# Which mutations suit a nanobody against ribosomal protein bS20?

The target is small ribosomal subunit protein bS20 from Bacillota.

Target sequence: MAKSKTPAKRARRAEANRLRNKAYKSKLKTAIKNYENAIIAEDLDTASNKLLQVTSLLDRSITKGILHKNNVARKKSALSKKLNSISQ

Starting nanobody, numbered sequentially along the chain: EVQLLESGGGEVQPGGSLRLSCAASGFTVGNNDMHWYRQAPGKQREWVSTIFSNGFILYASSVKGRFTISRDNAKNTLYLQMSSLRAEDTAVYYCAKTNPDSDSGEPEYYWGQGTLVTVKP

All structures here are computed, and each effect on binding is a judgement drawn from a predicted interface, with nothing measured.

## 1. What happens when p.Pro100Trp puts a large ring in CDR3?

The mutation is predicted to diminish binding relative to the starting design, which remains the template. The binder's Pro100 only grazes the target's Asp59, Arg60 and Thr63. With tryptophan there is no reliable model of the complex, so the new contacts are unknown. Proline restricts the backbone, and its value may lie in shaping the loop.

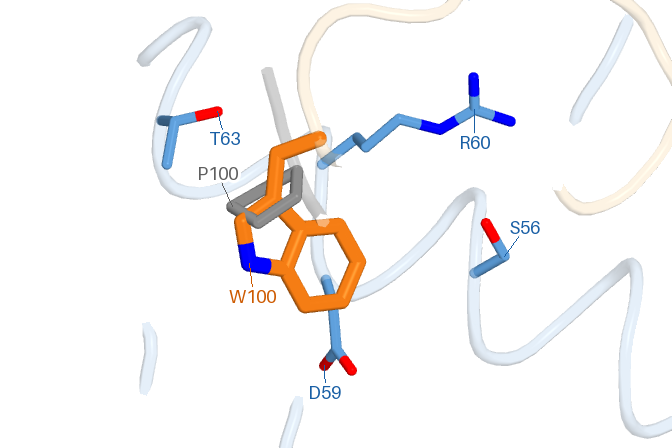
Close-up of p.Pro100Trp, with the old side chain gray, the new one orange, and target residues Ser56, Asp59, Arg60 and Thr63 blue. Here and below, any dashes link polar atoms that lie close in one sampled model; only those that persist from model to model count as bonds in the text.

## 2. How does a negative charge fare in p.Pro100Asp?

This mutant comes out behind the template in the prediction. Aspartate could in principle pair with the target's Arg60, but the proline it replaces also lies near the target's acidic Asp59. The mutant cannot be placed with confidence, and a loss of loop rigidity would account for both this result and that of tryptophan.

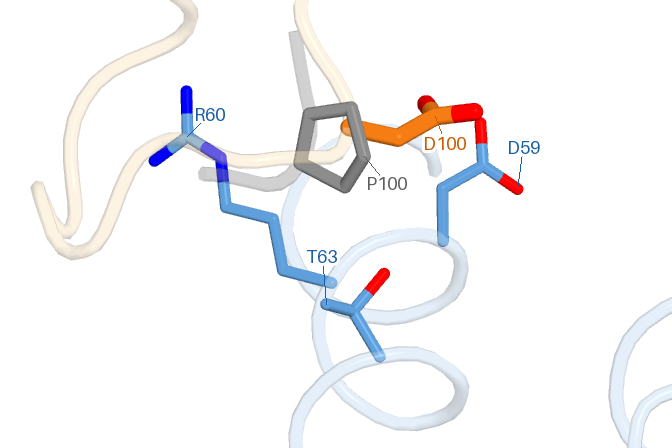
The site of p.Pro100Asp, with target residues Asp59, Arg60 and Thr63.

## 3. What does p.Asn99Thr do next door?

Predicted binding is much weaker, so the template keeps Asn99. This CDR3 residue has only marginal contact with the target's Arg60, and the mutant yields no trustworthy binding geometry. The contacts do not explain so large an effect, though the branched threonine may favor a different backbone shape.

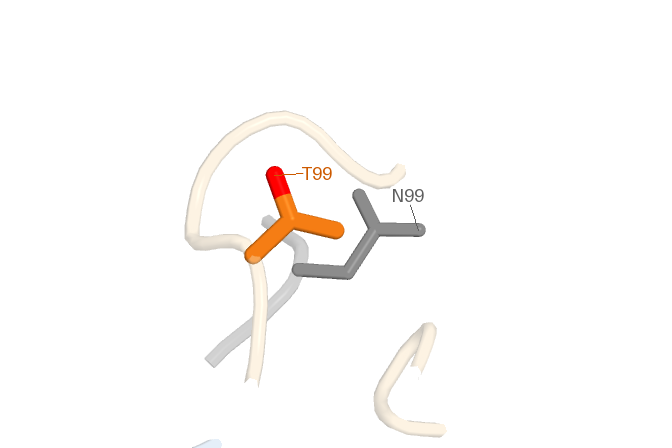
The site of p.Asn99Thr, with no target residue close enough to be drawn.

## 4. What comes of enlarging a CDR2 ring with p.Phe52Trp?

The mutation is predicted to be severely damaging and is dropped. The binder's Phe52 rests against the target's Leu51 and Thr55, whereas the tryptophan mutant has no dependable placement. Its larger, rigid ring system may be hard to fit against the target's helical surface.

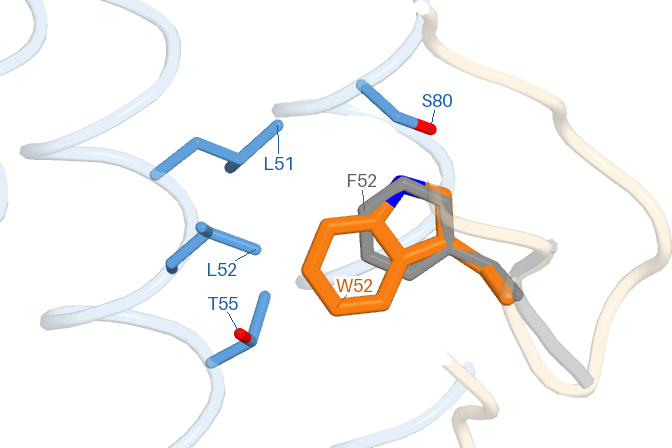
The p.Phe52Trp mutant laid onto the template's pose, with target residues Leu51, Leu52, Thr55 and Ser80.

## 5. What if p.Asp33Arg reverses a charge in CDR1?

Predicted affinity decreases sharply, and the template is unchanged. The binder's Asp33 has mixed surroundings: it forms a salt bridge with the target's Lys76 but sits near the like charge of Asp59. Arginine gives no convincing complex. It probably trades attraction to Lys76 for repulsion, while adding considerable bulk.

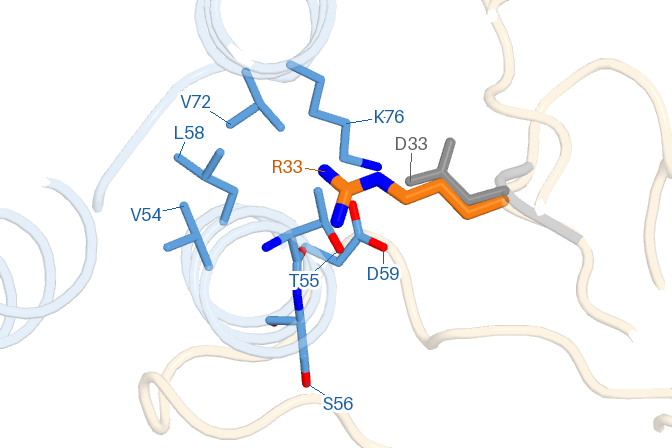
The p.Asp33Arg mutant laid onto the template's pose, with target residues including Thr55, Asp59, Val72 and Lys76.

## 6. How does a mostly neutral ring do in p.Asp33His?

The prediction puts this mutant far behind the template. Histidine removes the negative charge near the target's Asp59, but cannot replace aspartate as the partner of Lys76, and its own contacts are uncertain. The salt bridge appears to be worth more than the neighboring repulsion costs.

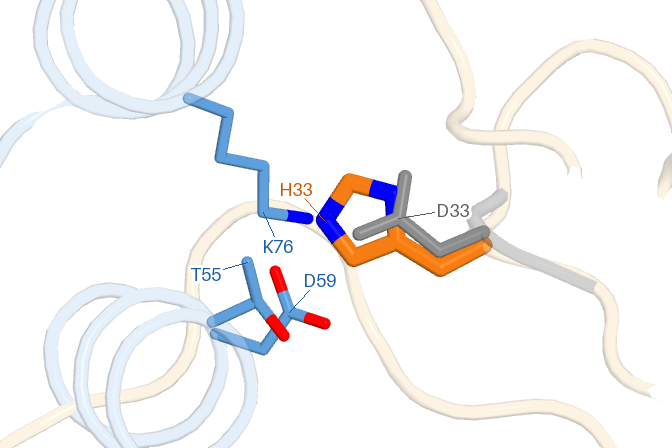
The p.Asp33His mutant laid onto the template's pose, with target residues Thr55, Asp59 and Lys76.

## 7. What is the effect of p.Pro100Tyr?

It is predicted to be damaging, so Pro100 stays in the binder. Proline's light contact with the target's Asp59, Arg60 and Thr63 gives way to an unreliable model. Aromatic and acidic replacements fare alike, which suggests that proline's backbone constraint matters more than what those side chains offer.

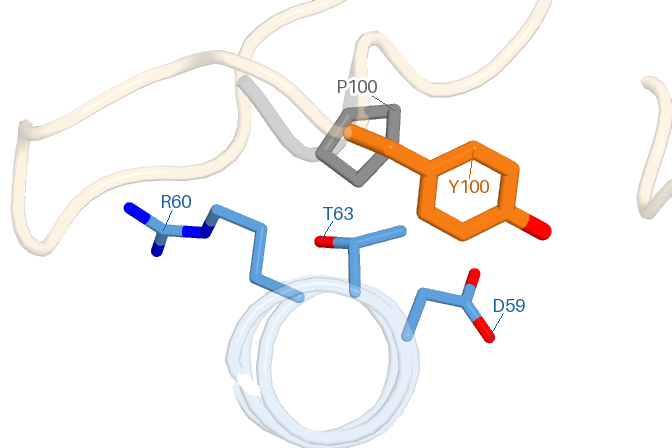
The site of p.Pro100Tyr, with target residues Asp59, Arg60 and Thr63.

## 8. What if p.Phe56Asp swaps a CDR2 ring for an acid?

The swap is predicted to be tolerated, with no clear change, and the template keeps Phe56. The ring lies against the target's Ser80, and aspartate forms a hydrogen bond with the same residue. Serine is small and polar, so the new bond plausibly makes up for the lost packing.

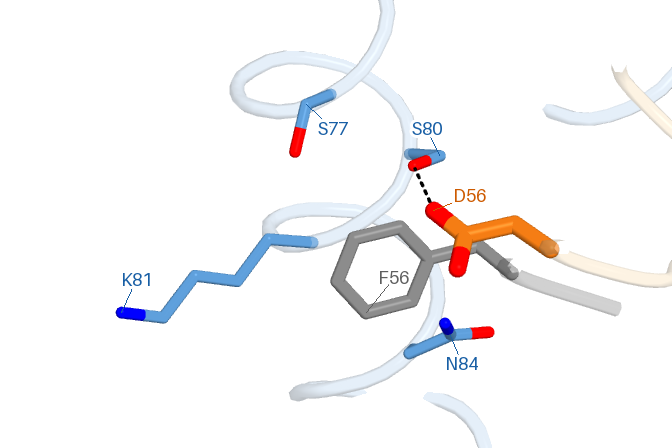
The site of p.Phe56Asp, with target residues Ser77, Ser80, Lys81 and Asn84.

## 9. How does a flexible side chain fare in p.Phe52Met?

The mutation is predicted to boost binding, and this mutant becomes the template. Where phenylalanine meets the target's Leu51 and Thr55, methionine lies against Lys76. CDR3 gains packing too, with the binder's Pro100 against the target's Thr63 and its Pro107 against the target's Ser56.

Methionine is hydrophobic but slimmer and more pliable than phenylalanine or tryptophan. It may suit the long hydrocarbon stem of lysine and let the rest of the binder settle more closely.

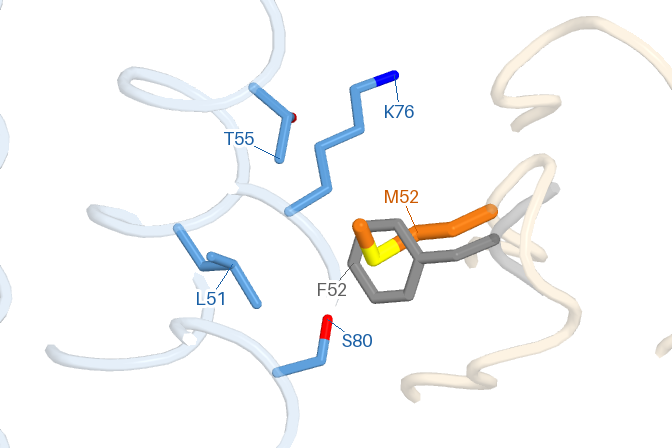
The site of p.Phe52Met, with target residues Leu51, Thr55, Lys76 and Ser80.

## 10. What does the polar exchange p.Thr98Asn do?

Predicted affinity increases, and Asn98 joins Met52 in the template. Both the old and new CDR3 side chains merely brush the target's Ser56 and Asp59, so these contacts do not explain the gain. Asparagine's amide reaches farther than threonine's hydroxyl and may better suit this polar patch.

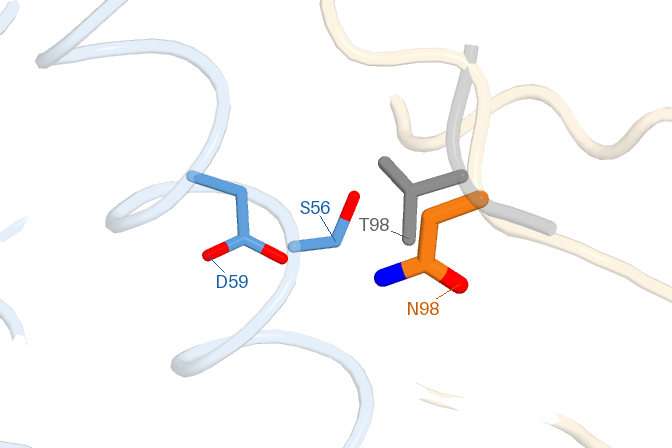
The site of p.Thr98Asn, with target residues Ser56 and Asp59.

## 11. How does an amide fare in p.Phe56Gln?

Predicted binding is weaker, and the mutation is left out. In the current template, Phe56 lies against the target's Asn84 as well as Ser80. Glutamine touches Ser80 and hydrogen bonds to it but loses Asn84, and the binder's Pro100 no longer packs against the target's Asp59.

Aspartate was tolerated here in an earlier template, where the ring covered less of the target. A hydrogen bond may no longer repay the loss of the ring, though the differing templates prevent a direct comparison.

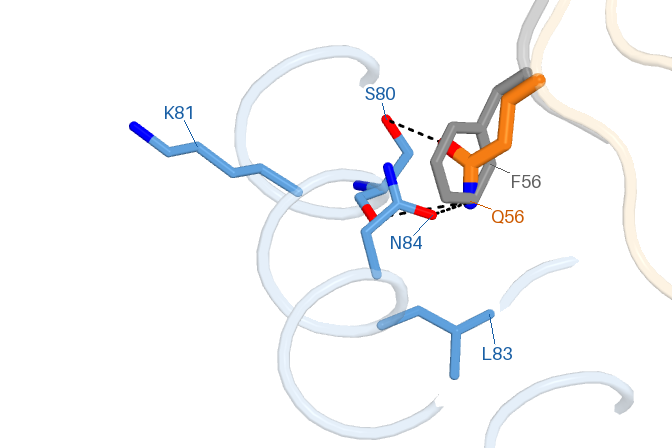
The site of p.Phe56Gln, with target residues Ser80, Lys81, Leu83 and Asn84.

## 12. What if p.Glu106Leu removes a CDR3 charge?

The mutant comes out level in the prediction, and the template retains Glu106. Either residue makes a backbone hydrogen bond to the target's Arg60. Such a bond needs no particular side chain, which probably explains the indifference.

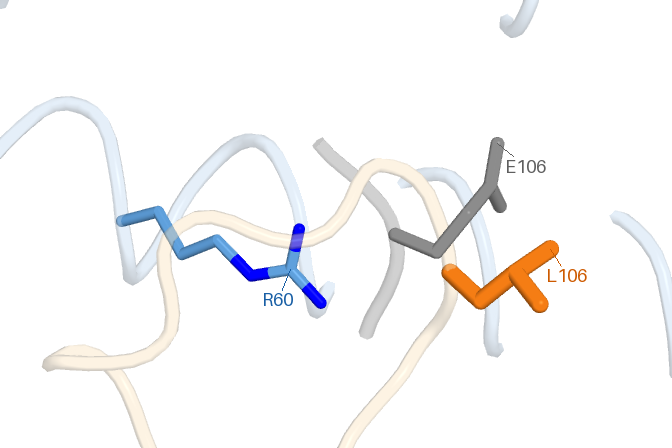
The site of p.Glu106Leu, with target residue Arg60.

## 13. What comes of a longer side chain in p.Leu58Met?

This mutant comes out ahead in the prediction and takes over as the template. In CDR2, Leu58 contacts the target's Leu51 and Leu83. Methionine keeps those partners and also reaches Ser48 and Leu52. Its unbranched, nonpolar chain seems to spread more fully over this leucine-rich patch.

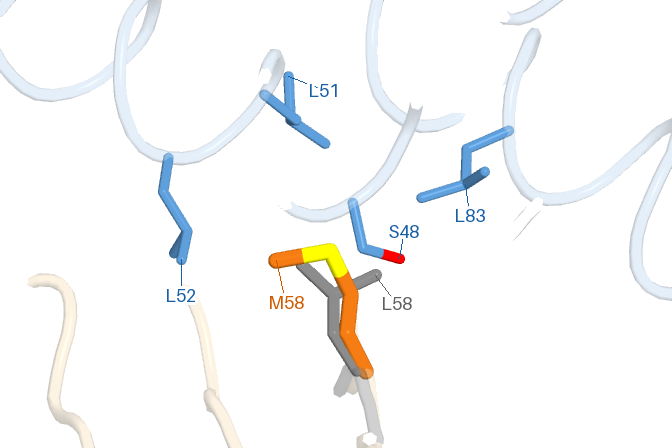
The site of p.Leu58Met, with target residues Ser48, Leu51, Leu52 and Leu83.

## 14. What happens when p.Glu108Ala trims a CDR3 side chain?

Predicted binding is stronger, and Ala108 is carried forward. Glutamate only skims the target's Ser56 and Arg60, while alanine makes a backbone hydrogen bond to Ser56.

Nearby contacts shift as well. The binder's Glu106 gains a salt bridge with the target's Lys27, and its Pro107 settles against the target's Leu52. Meanwhile, binder residues Ser104 and Glu106 lose their backbone hydrogen bonds to Arg60. A small side chain may let the loop take up a better position overall.

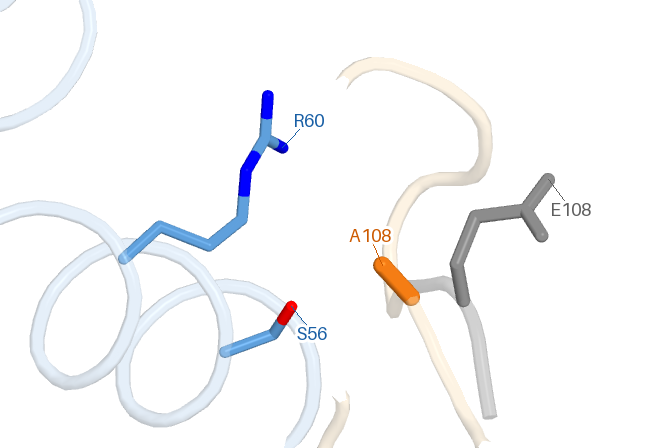
The site of p.Glu108Ala, with target residues Ser56 and Arg60.

## 15. How does a ring do at that position, in p.Ala108His?

It is predicted to diminish binding, so alanine stays. Histidine loses the backbone hydrogen bond and, like glutamate, makes only faint contact with the target's Ser56 and Arg60. The salt bridge from the binder's Glu106 to the target's Lys27 also disappears. Both larger residues thus point to size as the likely constraint.

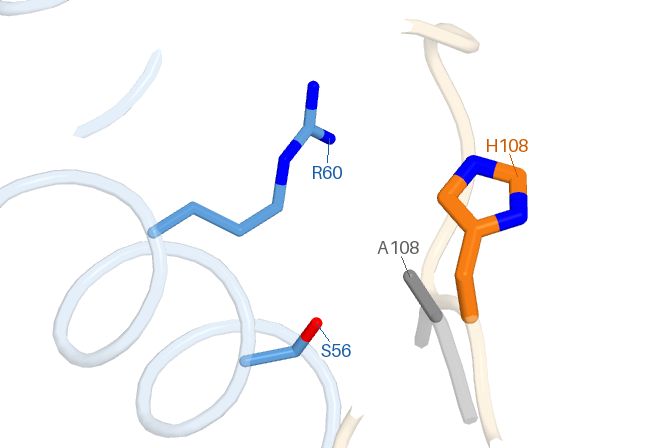
The site of p.Ala108His, with target residues Ser56 and Arg60.

## 16. What if p.Asp33Leu puts a nonpolar residue in CDR1?

Predicted affinity decreases greatly, and the template keeps Asp33. Leucine avoids the like charge of the target's Asp59, but gives up the salt bridge with Lys76 and scarcely reaches Thr55.

Elsewhere, the binder loses the Asn98 hydrogen bond to the target's Asp59, which this template has, along with the Glu106 salt bridge and the Pro107 packing against the target's Leu52. New contact between the binder's Phe56 and the target's Leu51 does not compensate. Together with arginine and histidine, leucine suggests that the pairing with Lys76 helps position the whole interface.

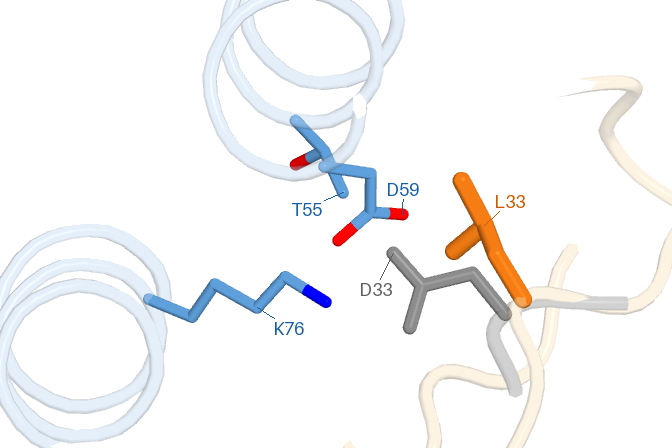
The site of p.Asp33Leu, with target residues Thr55, Asp59 and Lys76.

## 17. What does lengthening a polar side chain with p.Ser102Gln do?

Predicted binding is essentially unchanged, and the template keeps Ser102. Serine and glutamine each make a backbone hydrogen bond to the target's Arg60, so the side chain at this CDR3 position appears to contribute little.

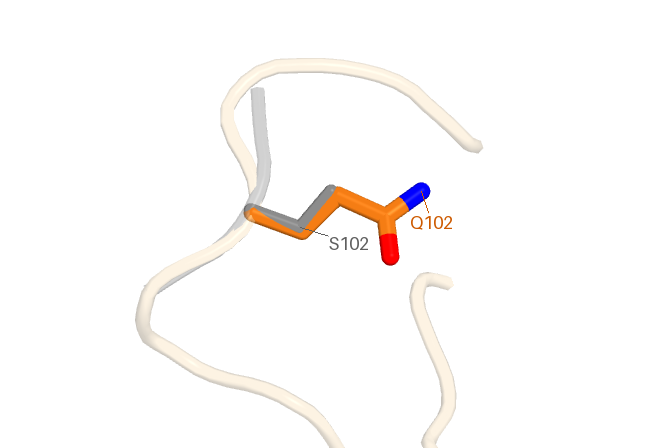
The site of p.Ser102Gln, with no target residue close enough to be drawn.

## Which design ranks highest overall?

The best design carries p.Phe52Met + p.Leu58Met + p.Thr98Asn + p.Glu108Ala. It comes out far ahead of the starting nanobody in the prediction, and its interface is modelled with confidence.

Final sequence: EVQLLESGGGEVQPGGSLRLSCAASGFTVGNNDMHWYRQAPGKQREWVSTIMSNGFIMYASSVKGRFTISRDNAKNTLYLQMSSLRAEDTAVYYCAKNNPDSDSGEPAYYWGQGTLVTVKP

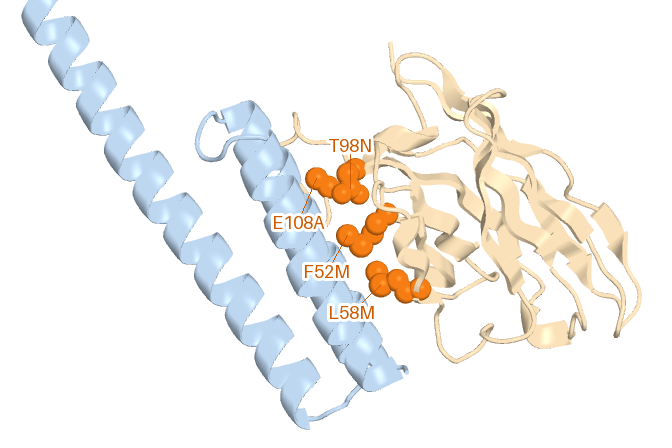
The whole final complex, with the target pale blue, the binder pale orange, and side chains that differ from the start as orange spheres.

## What does this target want from a binder?

The predictions favor adaptable nonpolar packing against the target's helices. Methionine suits binder position 52, against the target's Lys76 and Ser80, and position 58, against Ser48, Leu51 and Leu52. The binder's Trp47 and Thr50 also cover Leu52, while its Phe56 spans the target's Ser80, Leu83 and Asn84.

They also favor acidic residues facing the target's positive charges, above all the binder's Asp33 opposite Lys76. Binder Asp103 pairs with the target's Arg60 and Lys64, and binder Glu106 with Lys27. Their importance is less certain, since Asp103 is never varied and Glu106 is replaced only before its bridge forms.

In CDR3, the preferred residues are Asn98 to hydrogen bond with the target's Asp59, Asn99 and Pro100 probably to hold the loop's shape, and a small Ala108 beside the target's Ser56. The predictions argue against a basic or neutral residue at binder position 33, tryptophan at 52, glutamine at 56, threonine at 99, the loss of proline at 100, and bulk at 108.